# Side chains at the interface of a RelE minibinder

The target is the toxin RelE, from the Terrabacteria group: MKWGEVELEPEVDKWFDSLGQDDQETAVFYVDLLAERGVLLGEPYTRQLRGKLRELRFHLSREAVRITYWIASGRRIILLTVFTKQRMREAAEIERAMRAMERCIAESHTADEE

The starting binder has 70 residues: DIEELKARVREAIMEAAAEGRALEAVYEFLAEIGFNRDNNNEYYPLVDFAARLLRRLGFRSDRRSDRRYD

Backbone model:
């Protein structure tokens, strides 16, 4: 039974297409798990970053991958940005994901008001 | 010991597949063996194995062209 639906922002979609087949299969497993469990999927798979912003956490070929996301109304799970974890860049990646989420919310809010 | 875990998760997948619960079976198996924040990169070969097996059995996400995603 599936909790919600996943939507990919272009960055995540492009990143996904860039993966080799084995890595795609592993990434799909984690994204499927998120869709299946939604808000119930906690650590070690997910972490809250700031406000509504969260991240999905996993490894591909020993690289620590992070996909940022937020859960919008209607049980929509929107994947915003993707990066590999590096100590010196995490804060900048969080800020980038926050801006992506804010734009996504603004677009949804405008559409809803129609 | 990874090879033993692979054999065990394969059995869990095969049993659950008949009921359409293969993804759930992998999730429960990882919880059972203590998959956590401190060891998740240690177990990536097991997760890779499980993901590939799910794909071979047809439990899978296909690539989507527009919506993307499974």

The site centers on a target helix bearing Phe29, Tyr30 and Leu33, flanked by acidic residues. Nearby lie a loop with Pro44 and Tyr45 and a strand with Arg57, Phe58 and His59. The binder meets this surface mainly with its second and third helices. All structures and binding effects here come from computation, not experiment. Each design is compared with the parent sequence, the best so far.

## The binder's loops and helical face

The first design puts tryptophan in place of Ser61, in a binder loop, and ranks about level with the start. Serine's hydrogen bond to target Asp32 gives way to packing against Leu8, Phe16, Val28 and Val31, while binder Arg63 gains salt bridges to target Asp13 and Asp17. The added contacts bring no evident benefit, so serine stays.

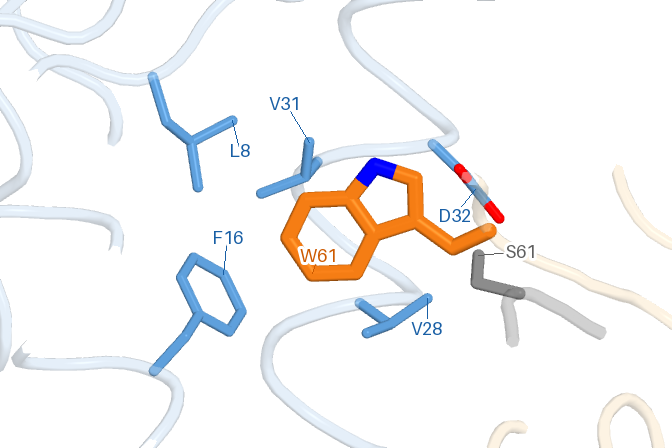
Tryptophan (orange) in place of Ser61 (gray), with target Leu8, Phe16, Val28, Val31 and Asp32 in blue. Here and below, any dashes link polar atoms that lie close in one sampled model; the text goes by what most predictions agree on, which may be fewer bonds.

Tryptophan in place of Leu30, together with methionine in place of Arg37, is strongly disfavored by the calculation. In the parent sequence, Leu30 on helix 2 only grazes target Phe29 and Tyr45, and the loop arginine brushes target Glu43, Pro44 and Arg57. The variant cannot be placed reliably, and neither mutation can be blamed alone.

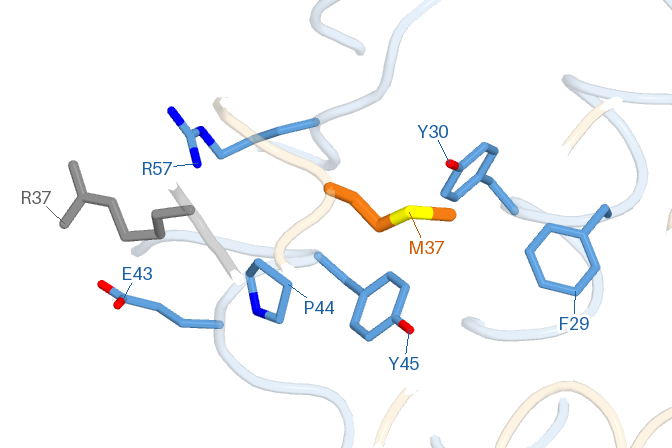
Methionine in place of Arg37, overlaid on the earlier pose, near target Glu43, Pro44, Tyr45 and Arg57.

With threonine in place of Asn41 and tyrosine in place of Val47, both on helix 3, the design ranks far lower. The original residues rest against target His59 and the Phe29–Tyr30 pair, respectively. Tyrosine may be too large there, but the paired change and an uncertain binding mode leave that unproven.

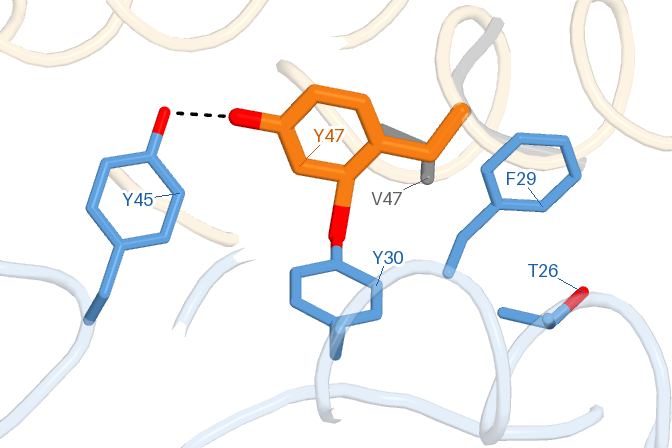
Tyrosine in place of Val47, with target Thr26, Phe29, Tyr30 and Tyr45.

Alanine in place of Leu23, on helix 2, makes a poorer predicted binder. Leucine lies against target Phe29, Asp32, Leu33 and Glu36. No dependable pose emerges for the variant, but a lone methyl group probably cannot cover that surface.

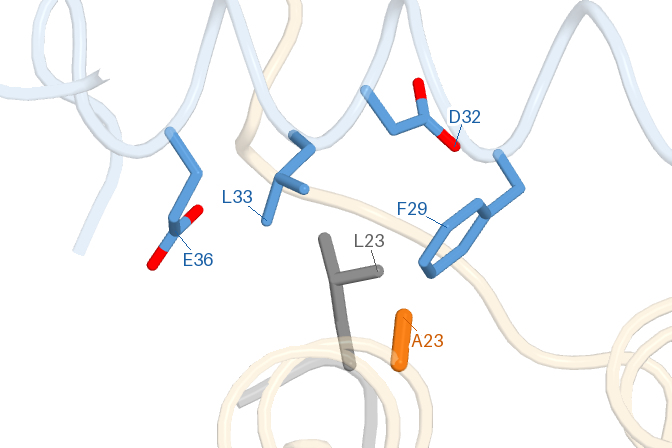
Alanine in place of Leu23, overlaid on the earlier pose, with target Phe29, Asp32, Leu33 and Glu36.

## Around target His59 and Glu36

Arginine in place of Asn41 is predicted to stabilize the complex. The longer side chain keeps the packing against target His59 and adds a hydrogen bond to it. Elsewhere, binder Tyr44 engages target Asp23 and Thr26, and binder Leu30 meets target Phe29, so the benefit may be spread across the interface. This becomes the parent sequence.

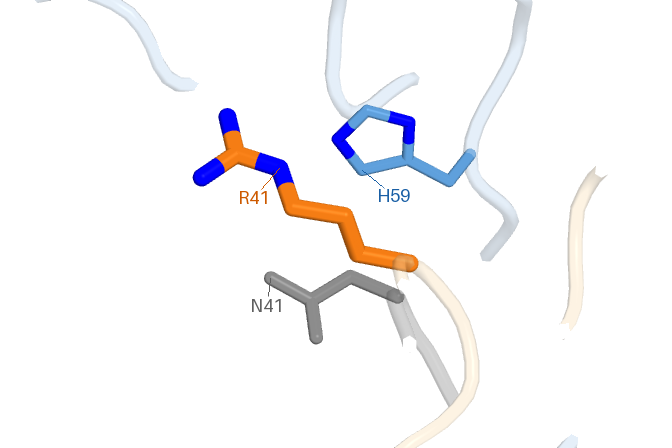
Arginine in place of Asn41, beside target His59.

A design with phenylalanine in place of Leu23 scores far below the new parent. The ring touches the same target residues as leucine, so the contacts do not explain the drop. Taken with the alanine result, it suggests a space suited to leucine's size and shape.

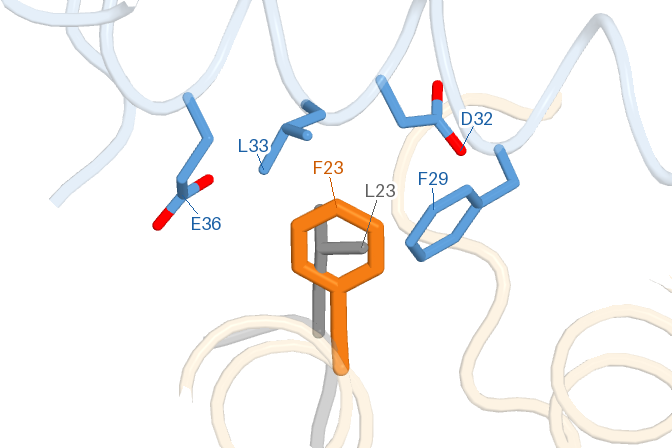
Phenylalanine in place of Leu23, with target Phe29, Asp32, Leu33 and Glu36.

Leucine in place of Arg41 ranks lower. It still touches target His59 but cannot hydrogen-bond through its side chain, and binder Tyr44 loses its hold on target Asp23 and Thr26. A new salt bridge from binder Arg37 to target Glu43 apparently fails to compensate.

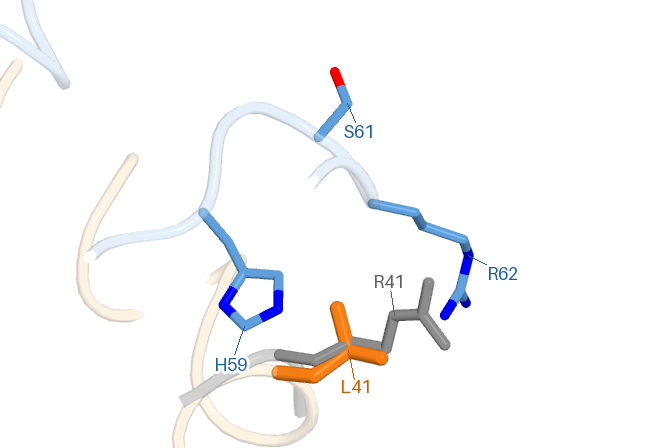
Leucine in place of Arg41, with target His59, Ser61 and Arg62.

Aspartate in place of Glu24, on helix 2, leaves the ranking essentially unchanged. The shorter acid gains a salt bridge to target Arg37 but, like glutamate, sits near the negative charge of target Glu36. That lingering repulsion may limit the gain, and Glu24 is retained.

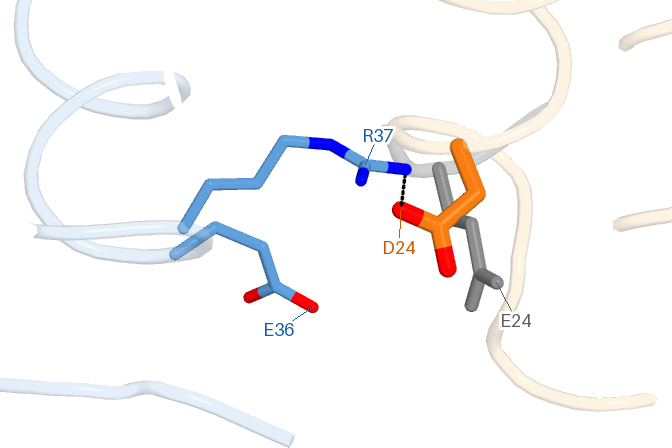
Aspartate in place of Glu24, with target Glu36 and Arg37.

## The target's basic patch and central aromatics

The calculation is indifferent to glutamine in place of the binder's Arg37. Arginine sits close to two like charges, target Arg47 and Arg57, whereas neutral glutamine settles against target Pro44 and Arg57. Removing the repulsion seems insufficient by itself, and the parent sequence stands.

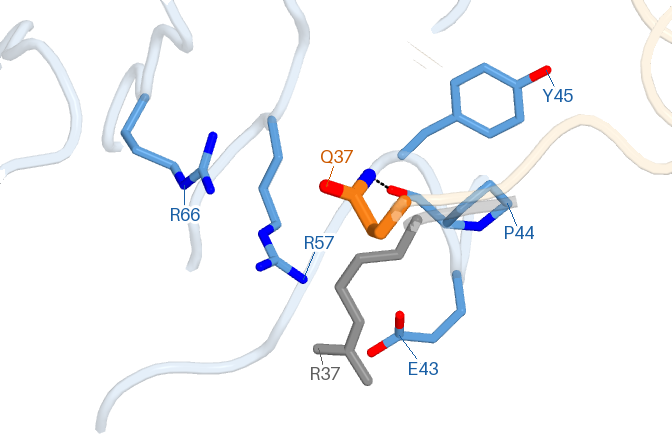
Glutamine in place of Arg37, with target Glu43, Pro44, Tyr45, Arg57 and Arg66.

Combining arginine in place of Glu24 with phenylalanine in place of Leu54 gives a much poorer predicted binder. Arginine might be expected to suit nearby target Glu36, while a ring could disturb the fit that Leu54, on helix 3, makes with target Phe29. The model finds no convincing arrangement, and the two effects cannot be separated.

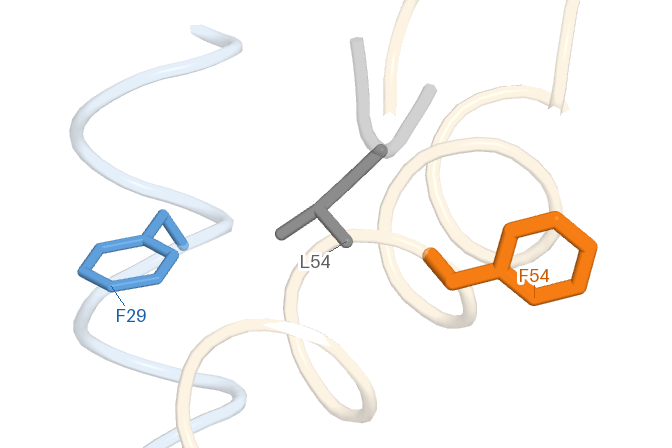
Phenylalanine in place of Leu54, beside target Phe29.

Arginine in place of Val47 is predicted to destabilize the complex severely. Valine nestles against target Phe29 and Tyr30, while the variant has no trustworthy placement. Both replacements tried here are larger and more polar than valine, suggesting that this spot needs a compact hydrophobic residue.

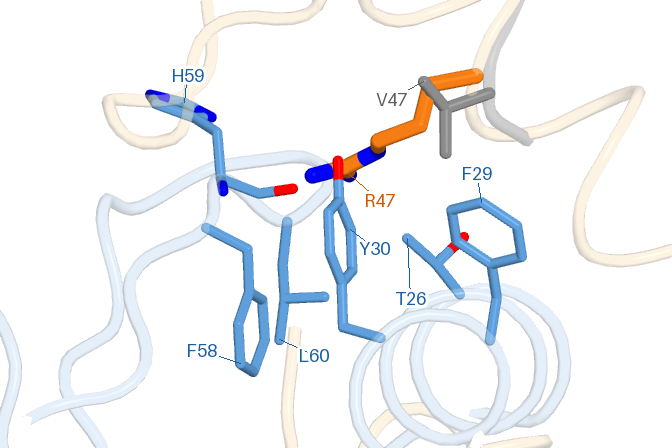
Arginine in place of Val47, overlaid on the earlier pose, with target Thr26, Phe29, Tyr30 and Phe58.

## The charged flanks of the site

With leucine in place of Asp48, on helix 3, the design scores above its parent. Aspartate hydrogen-bonds to target Thr26 but lies near another acid, target Asp22. Leucine instead packs against Asp22, and binder Arg52 gains a salt bridge to target Glu25 as binder Arg55 loses its packing there. Relief of repulsion plausibly outweighs the lost hydrogen bond. Leu48 is carried forward.

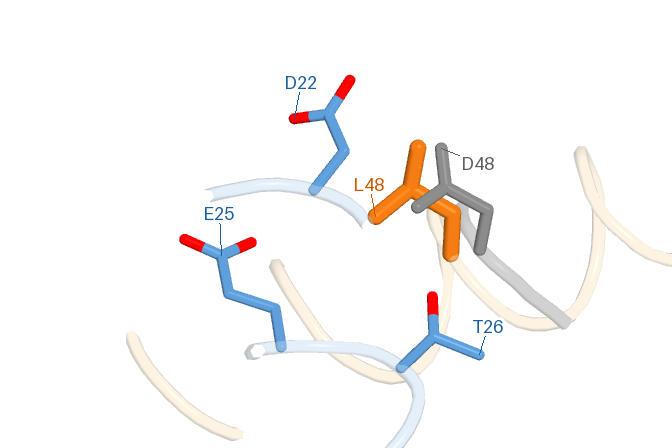
Leucine in place of Asp48, with target Asp22, Glu25 and Thr26.

The calculation disfavors tyrosine in place of Arg55 combined with glutamate in place of Arg60. In the parent sequence, Arg55 forms a salt bridge with target Glu25, whereas tyrosine makes no lasting contact. Loop position 60 only skims target Asp32 with either residue. Losing positive charge beside an acidic surface may be the cost, though neither mutation is tested alone.

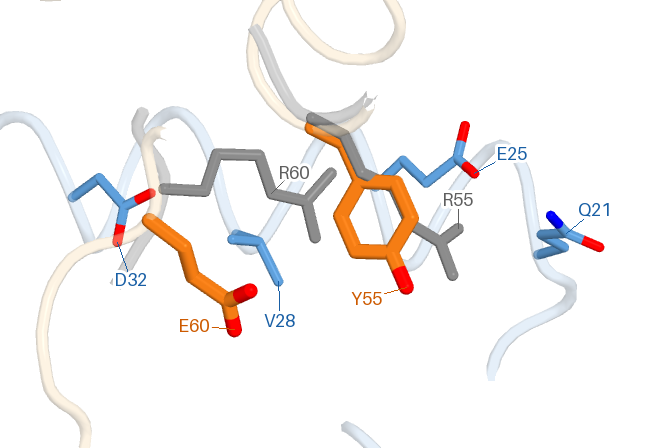
Tyrosine in place of Arg55 and glutamate in place of Arg60, with target Gln21, Glu25, Val28 and Asp32.

Glutamate in place of Arg37, paired with methionine in place of Asn40, is favored by the calculation. Reversing the loop's charge replaces a like-charge encounter with target Arg57 by salt bridges to Arg57 and Arg66. On helix 3, methionine trades asparagine's contact with target His59 for packing against Pro44, Arg57 and Phe58. Either the charge pairing or the nonpolar contact could contribute, and both mutations enter the parent sequence.

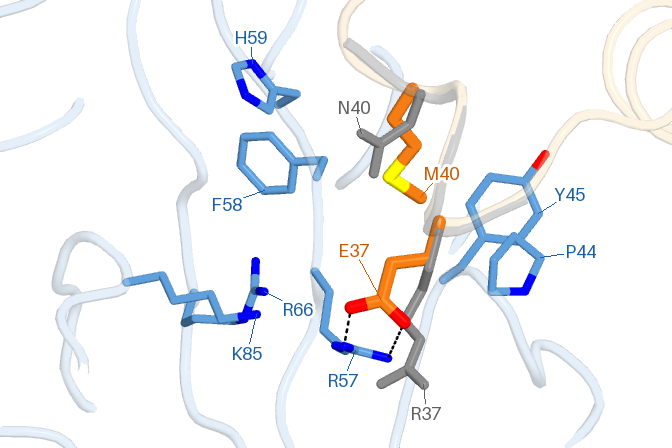
Glutamate in place of Arg37 and methionine in place of Asn40, with target Pro44, Arg57, Phe58, His59 and Arg66.

## The binder's tail and the surface near target Thr26

Aspartate in place of Ser65, in the binder's tail, ranks about the same. The modelled pose shifts, but neither residue holds a consistent contact with the target, which may explain the indifference. Serine remains.

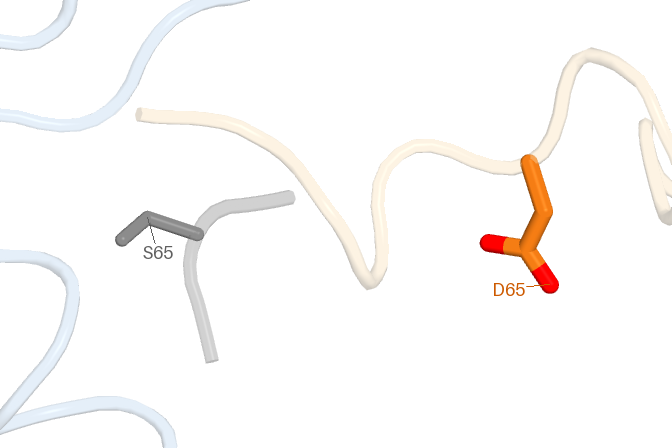
Aspartate in place of Ser65, with the earlier binder overlaid on the new pose and no target residue near enough to draw.

Phenylalanine in place of Val26, along with tryptophan in place of Tyr44, scores far below the parent sequence. Position 26 still meets target Phe29. Tryptophan hydrogen-bonds to target Thr26 instead of Asp23 and adds contact with Asp22, while binder Phe35 loses its packing against target Tyr30. The extra bulk at either position may keep the surfaces from seating properly.

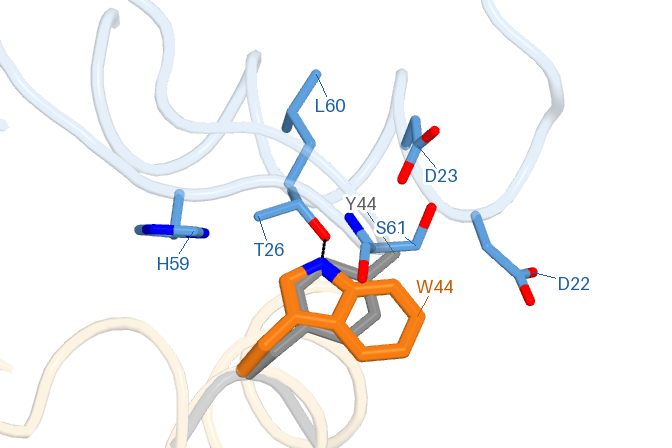
Tryptophan in place of Tyr44, with target Asp22, Asp23, Thr26, Leu60 and Ser61.

Phenylalanine in place of Tyr44 makes no appreciable difference to the ranking. The ring still lies against target Thr26, Leu60 and Ser61, but the hydrogen bond to Asp23 disappears with the hydroxyl. That bond therefore appears to add little, although tyrosine is kept.

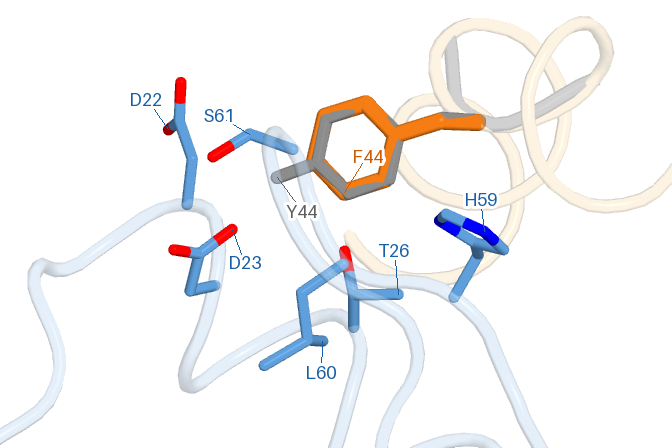
Phenylalanine in place of Tyr44, with target Asp22, Asp23, Thr26, Leu60 and Ser61.

## The whole interface

The best design carries Glu37, Met40, Arg41 and Leu48 and ranks far higher than the start. Its sequence is: DIEELKARVREAIMEAAAEGRALEAVYEFLAEIGFNEDNMREYYPLVLFAARLLRRLGFRSDRRSDRRYD

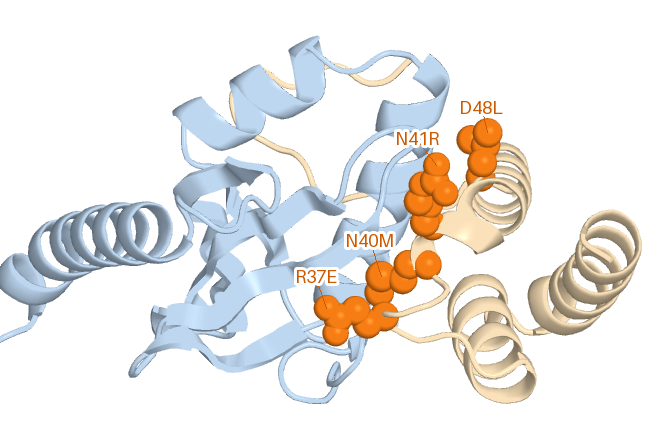
The final complex, with the target pale blue, the binder pale orange and the side chains that differ from the start as orange spheres.

The predictions favor a closely fitted hydrophobic face around target Phe29, Tyr30 and Leu33, supplied by binder Leu23, Val26, Tyr27, Leu30, Phe35, Val47, Ala51 and Leu54. Leucine suits position 23 better than a smaller or larger residue, and position 47 fares best with compact valine.

Around that core, the predictions favor arginine at 41 beside target His59, nonpolar leucine at 48 beside target Asp22, and an acid at 37 together with methionine at 40 facing the patch around target Arg57. Tyrosine or phenylalanine serves at 44.

They argue against adding bulk or charge to the core, placing an acid next to target Asp22, and replacing binder Arg55 and Arg60 together with residues that lack their positive charge. Extra contacts alone, as at position 61, do not ensure a better predicted binder.